# Fitting a nanobody to a PilZ domain

How does a binder cover a surface that is both greasy and charged? On this PilZ domain-containing protein from Sphingomonas, the site is mostly β-strand, with a tryptophan and a leucine among arginines and acidic side chains. A partner has to shield the nonpolar groups while satisfying the charges it strips of water.

Target: MSRAPRVDVEFLVMLIAADGHETQVVIRDLSASGFRIEHSDDLQAGDLVTLRLDKGRTVHARIQWSLGNEAGGQFLDRDLLASPTVGAT

Starting nanobody: QVQLVESGGGLVQAGGSLRLSCAASGSPVSILNIGWYRQAPGKQRELVAAIFSSGETDYADSVKGRFTLSRDNAKNTVYLQMNSLKPEDTAVYYCNVLDDTRYWGQGTQVTVSS

Co-folded model of the target and the binder:
């Protein structure tokens, strides 16, 4: 299975931590399955977060790594166009 | 599918240097976000250095200034140059893609003696 294309981007989204705390983060790269963000909070691998994109659209994600002021993770919604209740195969 | 193979570990005295290699197949390294992790006995695996597809790098505070990542796209390989090594750097070192750590290679042992 080949890797999905990854694009370098720079746009702001709202990250909502499990405790409801919201912070603005910068997405630095993005693929169909995952993302890298620049942030000022203390994110750790394993953290469950929600990204609020635009117009109230949200996607659930798990942080997979953190290093300095950067972190990356995987989307838990398998496909942003698919139903949130469809599990990963 | 991408496969990553670590090499270059060994025994070195404190203050010494070592260069680890992470050779990739199945995908160009230039489009991957690759991290180096290490695991000492009885400890959790920790991320210590990352090189992103953009060419940017970042490091854990414990290794910043001593470890340097580089990438050779022609050889499809990422290198970790480790300088000023300390006994606490002793670990098995692994490379992996940052956004998919379901699989790990065998790693390469780095042992730093005093």
């Amino acid at each position: 299975m080949s890797r999905a294309p990854r694009v370098d981007v720079e746009f702001l989204v709202m990250l909502i931590a499990a405790d409801g705390h919201e912070t603005q983060v910068v997405i630095r790269d993005l693929s169909a399955s995952g993302f890298r963000i620049e942030h000022s909070d203390d994110l750790q691998a394993g953290d469950l977060v929600t990204l609020r994109l635009d117009k109230g659209r949200t996607v659930h994600a798990r942080i997979q790594w953190s290093l300095g002021n950067e972190a990356g993770g995987q989307f838990l919604d398998r496909d942003l166009l698919a139903s949130p209740t469809v599990g990963a195969t | 599918q991408v496969q990553l193979v670590e090499s270059g570990g060994g025994l070195v005295q404190a203050g010494g240097s070592l260069r680890l290699s992470c050779a990739a197949s199945g995908s160009p390294v230039s489009i991957l976000n690759i991290g180096w992790y290490r695991q000492a006995p009885g400890k959790q695996r920790e991320l210590v250095a990352a090189i992103f597809s953009s060419g940017e790098t970042d490091y854990a505070d414990s290794v910043k200034g001593r470890f340097t990542l580089s990438r050779d796209n022609a050889k499809n390989t990422v290198y970790l140059q480790m300088n000023s090594l300390k006994p606490e750097d002793t670990a098995v070192y692994y490379c992996n893609v940052l956004d998919d750590t379901r699989y790990w290679g065998q790693g390469t042992q780095v042992t730093v003696s005093s």

Numbering runs sequentially along each chain, not by an antibody scheme. Every change is in the nanobody, and each mutant is built on and compared with the current lead, the best design so far. All structures and binding effects are model predictions, and experiments might show otherwise.

## Phe52→Tyr/Ser53→Thr/Asp99→Asn

In CDR2, Phe52 packs against the target's Arg36, Trp65 and Glu70, while Ser53 grazes target Arg6 and Asp8. In CDR3, Asp99 forms a salt bridge with target Arg6 and a backbone hydrogen bond with Gln74. Are three conservative changes tolerated?

Result: A large predicted loss, with no reliable bound structure. Removing the charge that pairs with Arg6 may contribute, but the three effects cannot be separated.

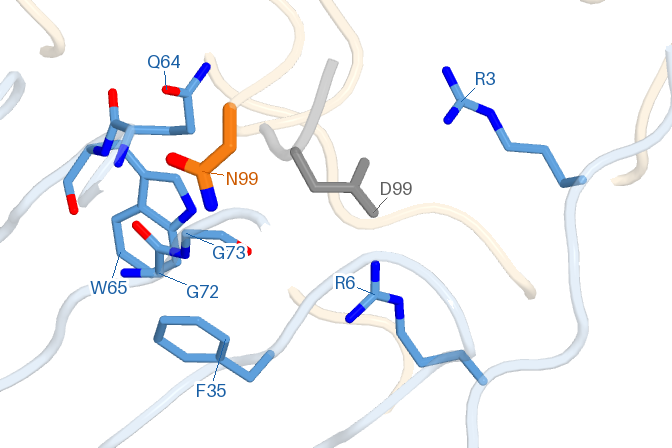
Asp99→Asn overlaid on the earlier pose near target Arg6, Phe35 and Trp65, with the old side chain gray, the new one orange and target residues blue. Each close-up shows one of several predicted models, with close polar atoms joined by dashes; the text follows the consensus of the predictions, so the two can differ.

## Ser30→Asp/Ile31→Asp/Asp58→Asn

Ser30 and Ile31 in CDR1 make no lasting target contact. Asp58 in CDR2 rests on target Leu67, close to the like charge of Glu70. What does redistributing negative charge do?

Result: Predicted affinity increases, and this mutant becomes the current lead. Asn58 keeps the packing and hydrogen-bonds to Glu70 and the Leu67 backbone. Asp31 packs on target Pro5, while Asp30 finds no steady partner. Trading repulsion for hydrogen bonds is a plausible cause, though no change is tested alone.

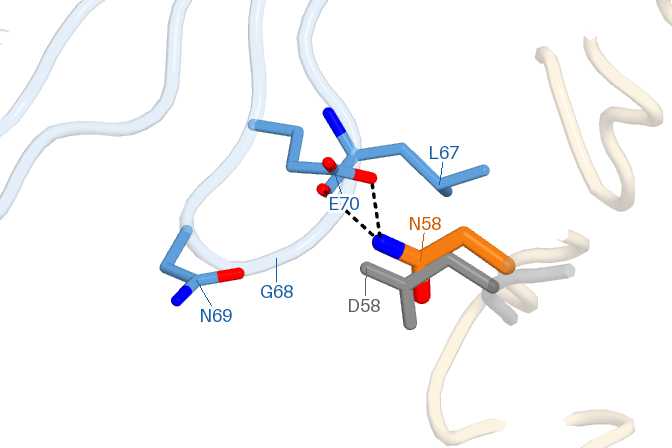
Asp58→Asn beside target Leu67 and Glu70.

## Tyr59→Ala/Asp99→Gln

Tyr59 only brushes target Leu67. Can it shrink while a longer, neutral side chain replaces Asp99's salt bridge to target Arg6?

Result: The pair is predicted to weaken binding. Gln99 hydrogen-bonds to target Arg6 and the Phe35 backbone, packs on Gly73 and keeps the Gln74 bond. Ala59 still brushes Leu67, but the binder's Asn33 stops packing on Arg6. The added contacts may not repay the lost charge pairing.

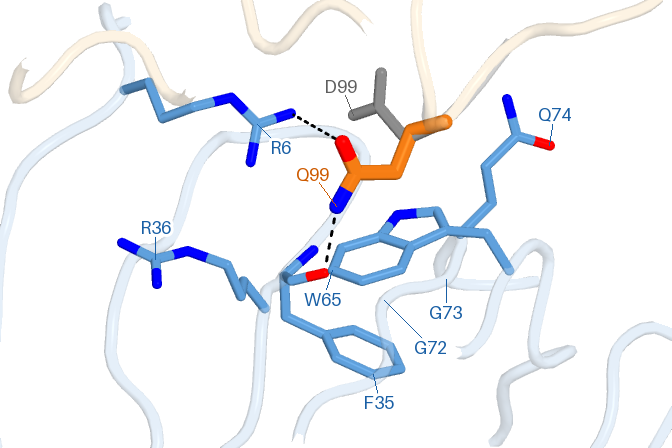
Asp99→Gln among target Arg6, Phe35, Gly73 and Gln74.

## Ser54→Gly/Glu56→Ile/Leu98→Ser

Ser54 lightly touches target Asp8 and Arg36, Glu56 forms salt bridges with Arg28 and Arg36, and Leu98 lies against Trp65. What if the polar and greasy characters of 56 and 98 are swapped?

Result: The mutant is strongly disfavored by the calculation and has no dependable pose. Isoleucine cannot pair with arginines and serine covers little of a tryptophan, so either could be responsible.

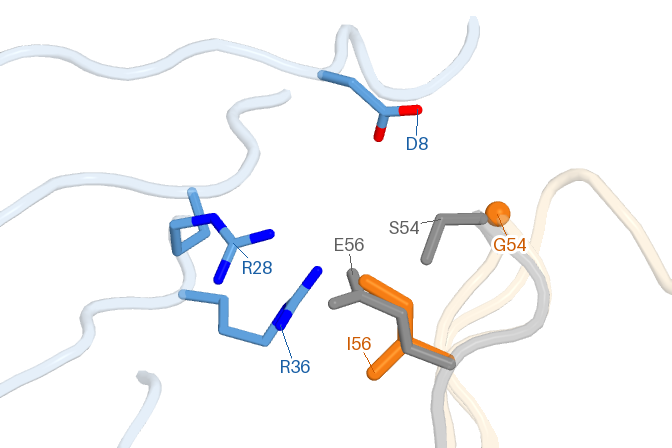
Glu56→Ile and Ser54→Gly overlaid on the earlier pose near target Asp8, Arg28 and Arg36.

## Ser53→Gln/Asp99→Thr

Ser53 sits loosely by target Arg6, Asp8 and Asp29, and Asp99 engages Arg6 and Gln74. Can other polar residues serve?

Result: Predicted affinity decreases sharply. Gln53 only skims Arg6, and Thr99 only skims target Gln64 and Gln74. The binder's Asn33 loses Arg6 and Asp29, and Phe52 loses Glu70, suggesting that the loosening spreads beyond the changed positions.

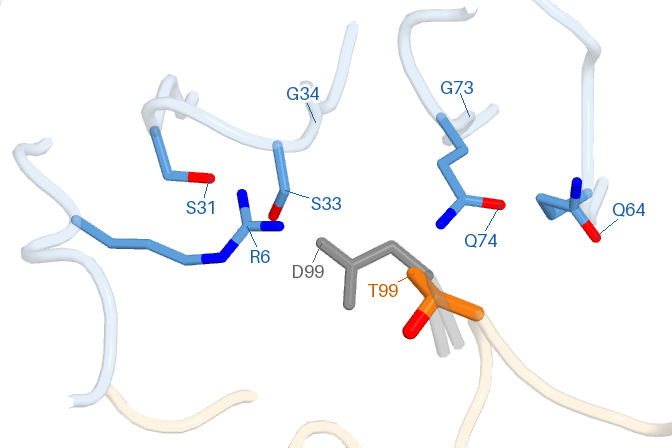
Asp99→Thr near target Arg6, Gln64 and Gln74.

## Asn33→Ser/Asp100→Asn

Asn33 in CDR1 packs on target Arg6 and hydrogen-bonds to Asp29, while Asp100 hardly reaches Gln74. How much do such modest changes matter?

Result: By the model, this mutant is much less likely to bind, and its placement is uncertain. Serine may be too short to reach Asp29, and the lost negative charge could matter too.

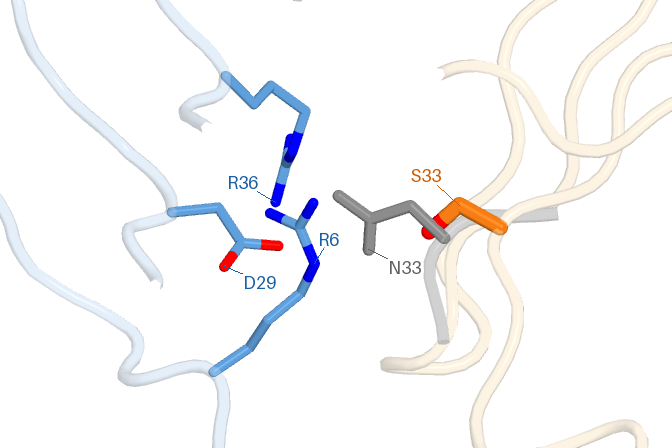
Asn33→Ser near target Arg6, Asp29 and Arg36.

## Phe52→Leu/Ser54→Ala/Tyr59→Arg

Phe52 covers target Arg36, Trp65 and Glu70, whereas Ser54 and Tyr59 make only glancing contacts. Can leucine do the ring's work?

Result: A large predicted loss, without a credible complex. Leucine lacks a flat face to lay against tryptophan and arginine, a possible cause, although Arg59 also adds positive charge.

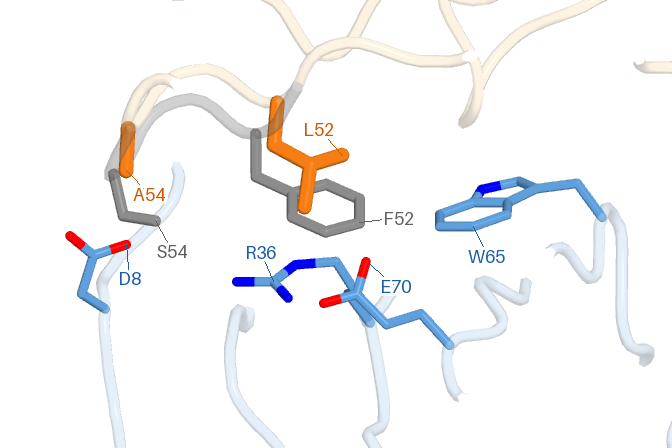
Phe52→Leu and Ser54→Ala near target Asp8, Arg36, Trp65 and Glu70.

## Asp31→Leu/Asn33→Asp/Ser54→Asp

Asp31 rests on target Pro5, Asn33 bonds to Asp29, and Ser54 lies near Asp8 and Arg36. Does the site accept acids at 33 and 54?

Result: These changes are predicted to weaken binding greatly, and no clear pose emerges. Despite the nearby arginines, both new carboxylates would face target aspartates and probably be repelled.

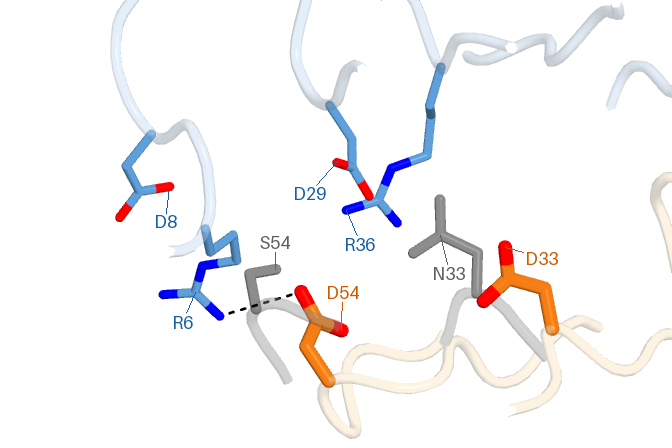
Asn33→Asp and Ser54→Asp near target Arg6, Asp8, Asp29 and Arg36.

## Asn33→Leu/Thr101→Ser

Asn33 offers both packing on target Arg6 and a hydrogen bond to Asp29, while Thr101 just touches Gln64. Is a similar shape enough at 33?

Result: The calculation strongly disfavors the pair and cannot place it with confidence. Leucine donates no side-chain hydrogen bond, which could leave Asp29 covered but unsatisfied.

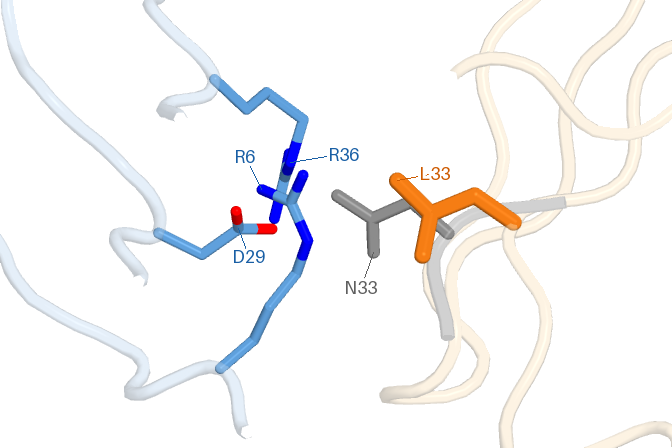
Asn33→Leu near target Arg6, Asp29 and Arg36.

## Asp31→Leu/Phe52→Asn

Asp31 contacts target Pro5, and Phe52 spans Arg36, Trp65 and Glu70. What happens when one turns greasy and the other polar?

Result: Predicted affinity decreases steeply. Asn52 packs on Arg36 and hydrogen-bonds to Glu70 but leaves Trp65, and Leu31 has no steady contact. Elsewhere in the binder, Asn33 loses Arg6, Asn58 loses its bond to the Leu67 backbone, and Glu56 loses Arg28 and sits near Glu70. The ring may therefore help position its neighbors.

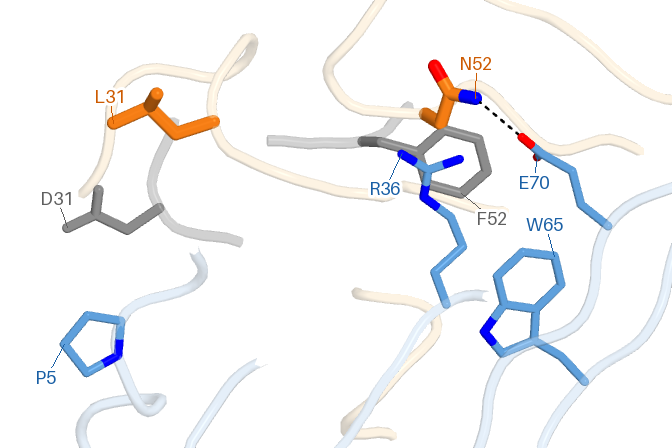
Phe52→Asn and Asp31→Leu with target Pro5, Arg36, Trp65 and Glu70.

## Leu98→Ile/Thr101→Leu

Leu98 packs on target Trp65, and Thr101 grazes Gln64. Will an isomer of leucine fit, along with a greasier residue at 101?

Result: The mutant is far less likely to bind, by the model, and yields no trustworthy pose. The known contacts do not explain so large an effect, though altered branching might reshape CDR3.

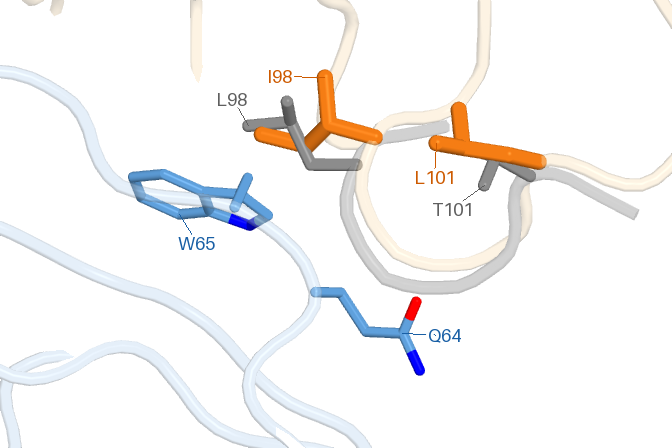
Leu98→Ile and Thr101→Leu near target Gln64 and Trp65.

## Phe52→Leu/Glu56→Gly/Asp100→Glu

Phe52 and Glu56 share target Arg36, and also reach Trp65 and Arg28, respectively. Asp100 is marginal, near Gln74. Can CDR2 manage with smaller side chains?

Result: A large predicted loss, with the binding mode unresolved. Arg36 would lose both its aromatic neighbor and this acidic partner, which probably matters more than lengthening residue 100.

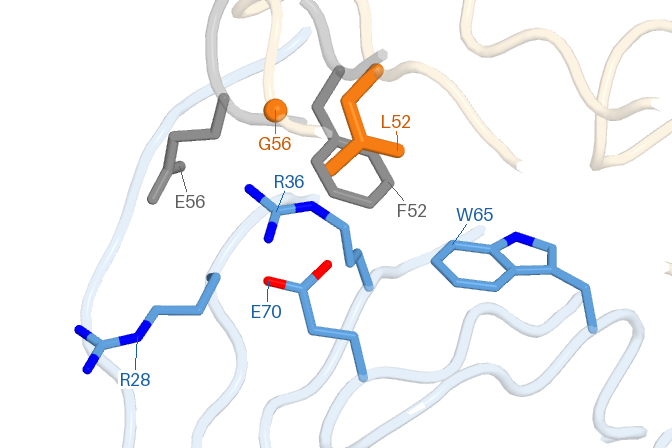
Phe52→Leu and Glu56→Gly near target Arg28, Arg36, Trp65 and Glu70.

## Asp31→Leu/Asn33→Ser

Asp31 touches target Pro5, and Asn33 touches Arg6 and Asp29. How does serine at 33 fare when Asp100 stays in place?

Result: The pair is disfavored by the calculation, though less severely than Asn33→Ser/Asp100→Asn. Neither new residue holds a steady contact, while the binder's Asp99 gains a salt bridge with target Arg3. That may partly offset the lost CDR1 contacts.

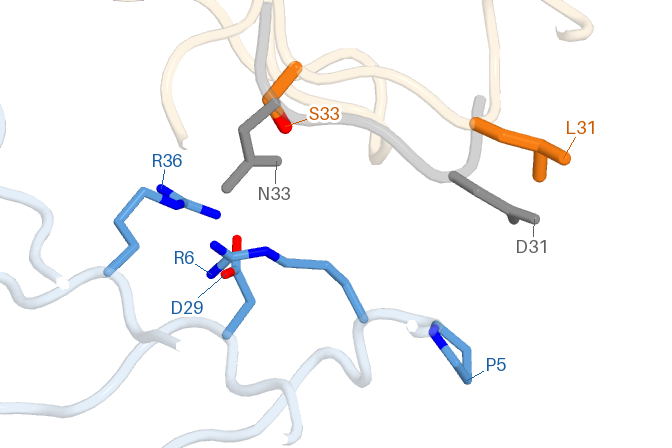
Asn33→Ser and Asp31→Leu with target Pro5, Arg6 and Asp29.

## Phe52→Asp/Glu56→Ser

Phe52 lies on target Arg36, Trp65 and Glu70, and Glu56 pairs with Arg28 and Arg36. Can the negative charge move from 56 to 52?

Result: Predicted affinity decreases markedly, and no convincing complex forms. A carboxylate at 52 would sit near Glu70 and cover Trp65 poorly, while Arg28 would likely lose its partner.

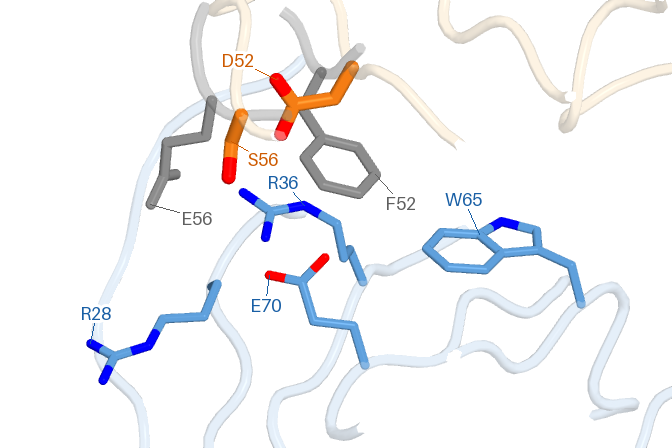
Phe52→Asp and Glu56→Ser near target Arg28, Arg36, Trp65 and Glu70.

## Asn33→His/Phe52→Gln

Asn33 bonds to target Asp29, and Phe52 packs on Trp65 and its neighbors. Does a ring at 33 with an amide at 52 work as well?

Result: The exchange is predicted to weaken binding substantially, leaving the pose in doubt. Histidine can donate a hydrogen bond, so losing the ring against Trp65 may be the larger cost.

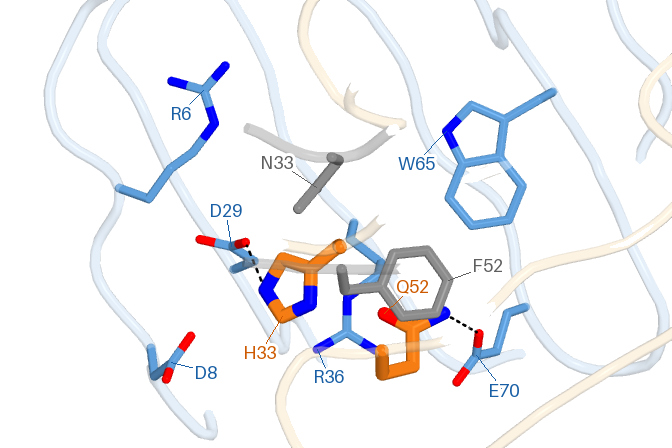
Phe52→Gln and Asn33→His near target Arg6, Asp29, Arg36 and Trp65.

## Glu56→Tyr/Asp100→Ser

Glu56 bridges target Arg28 and Arg36, and Asp100 brushes Gln74. Aromatic rings often stack on arginine, so can tyrosine stand in?

Result: The calculation strongly disfavors this mutant and gives no secure placement. Removing two acids beside an arginine-rich surface probably costs more than stacking could return.

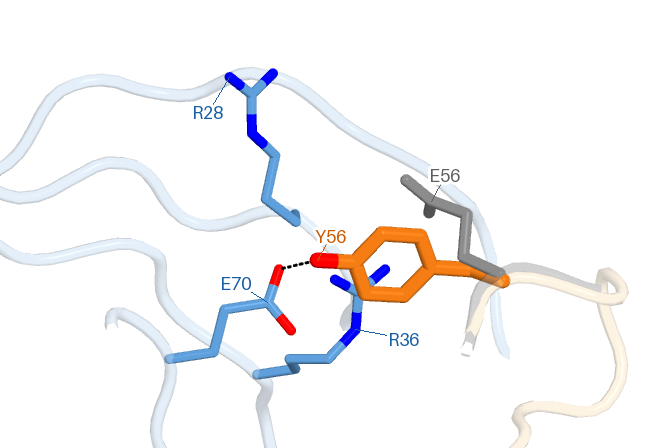
Glu56→Tyr near target Arg28, Arg36 and Glu70.

## Asn33→Arg/Ser53→Tyr

Asn33 contacts target Arg6 and Asp29, and Ser53 only skims those two and Asp8. Is there room for two much larger side chains?

Result: A predicted gain, making this the current lead. Arg33 forms a salt bridge with target Asp29, hydrogen-bonds to the Gly34 backbone and packs on Phe35. Tyr53 packs on target Arg6, Asp29 and Ser31 and hydrogen-bonds to that serine. The binder's Asp99 gives up its Arg6 salt bridge for packing and a hydrogen bond with target Ser33. Phe52 loses Glu70, which now lies near Glu56. Together, the new charge pair and fuller packing appear to outweigh these costs.

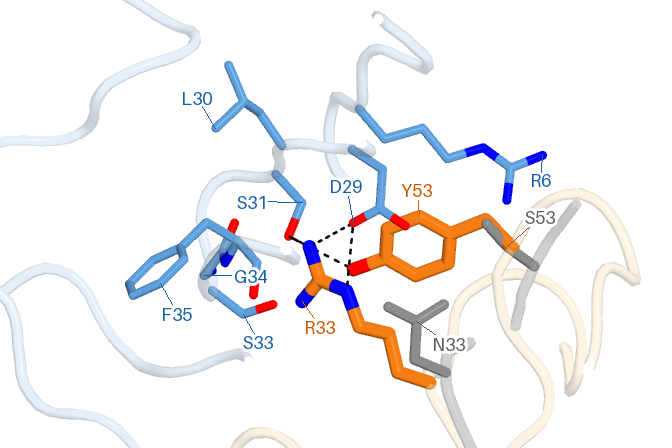
Asn33→Arg and Ser53→Tyr with target Arg6, Asp29, Ser31, Gly34 and Phe35.

## What this target wants

The best design carries Ser30→Asp/Ile31→Asp/Asn33→Arg/Ser53→Tyr/Asp58→Asn. It shows a large predicted gain over the start, with moderate confidence in the modelled interface.

Final nanobody: QVQLVESGGGLVQAGGSLRLSCAASGSPVDDLRIGWYRQAPGKQRELVAAIFYSGETNYADSVKGRFTLSRDNAKNTVYLQMNSLKPEDTAVYYCNVLDDTRYWGQGTQVTVSS

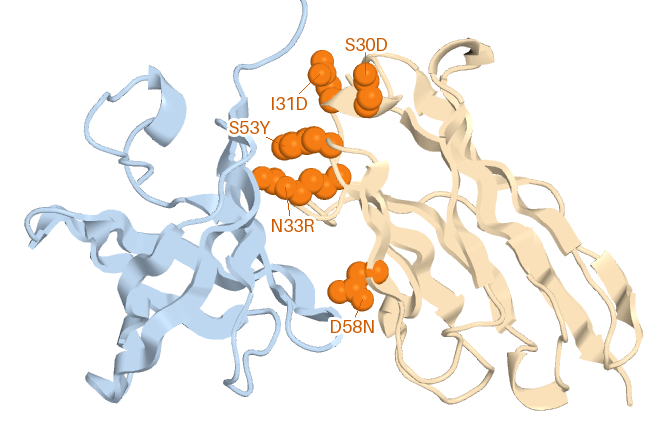
The final complex, with the target pale blue, the binder pale orange and side chains that differ from the start as orange spheres.

The predictions favor a nonpolar center: the binder's Phe52 and Leu98 on target Trp65, with framework Leu47, which is never varied, on Trp65 and Leu67. Around it they favor matched charges. Glu56 meets target Arg28 and Arg36, Arg33 meets Asp29, and in this last model Asp30 and Asp31 both pair with Arg3. Tyr53 supplies a ring and a hydroxyl beside target Arg6 and Ser31, and neutral Asn58 suits Glu70. Asp99 is preferred over the neutral residues tried, even though its Arg6 salt bridge is absent from the best design.

The calculations argue against replacing Phe52 or Leu98, removing the acid at 56, or putting short, greasy or acidic residues opposite target Asp29. Because every mutant combines changes, these preferences are inferences from the overall pattern.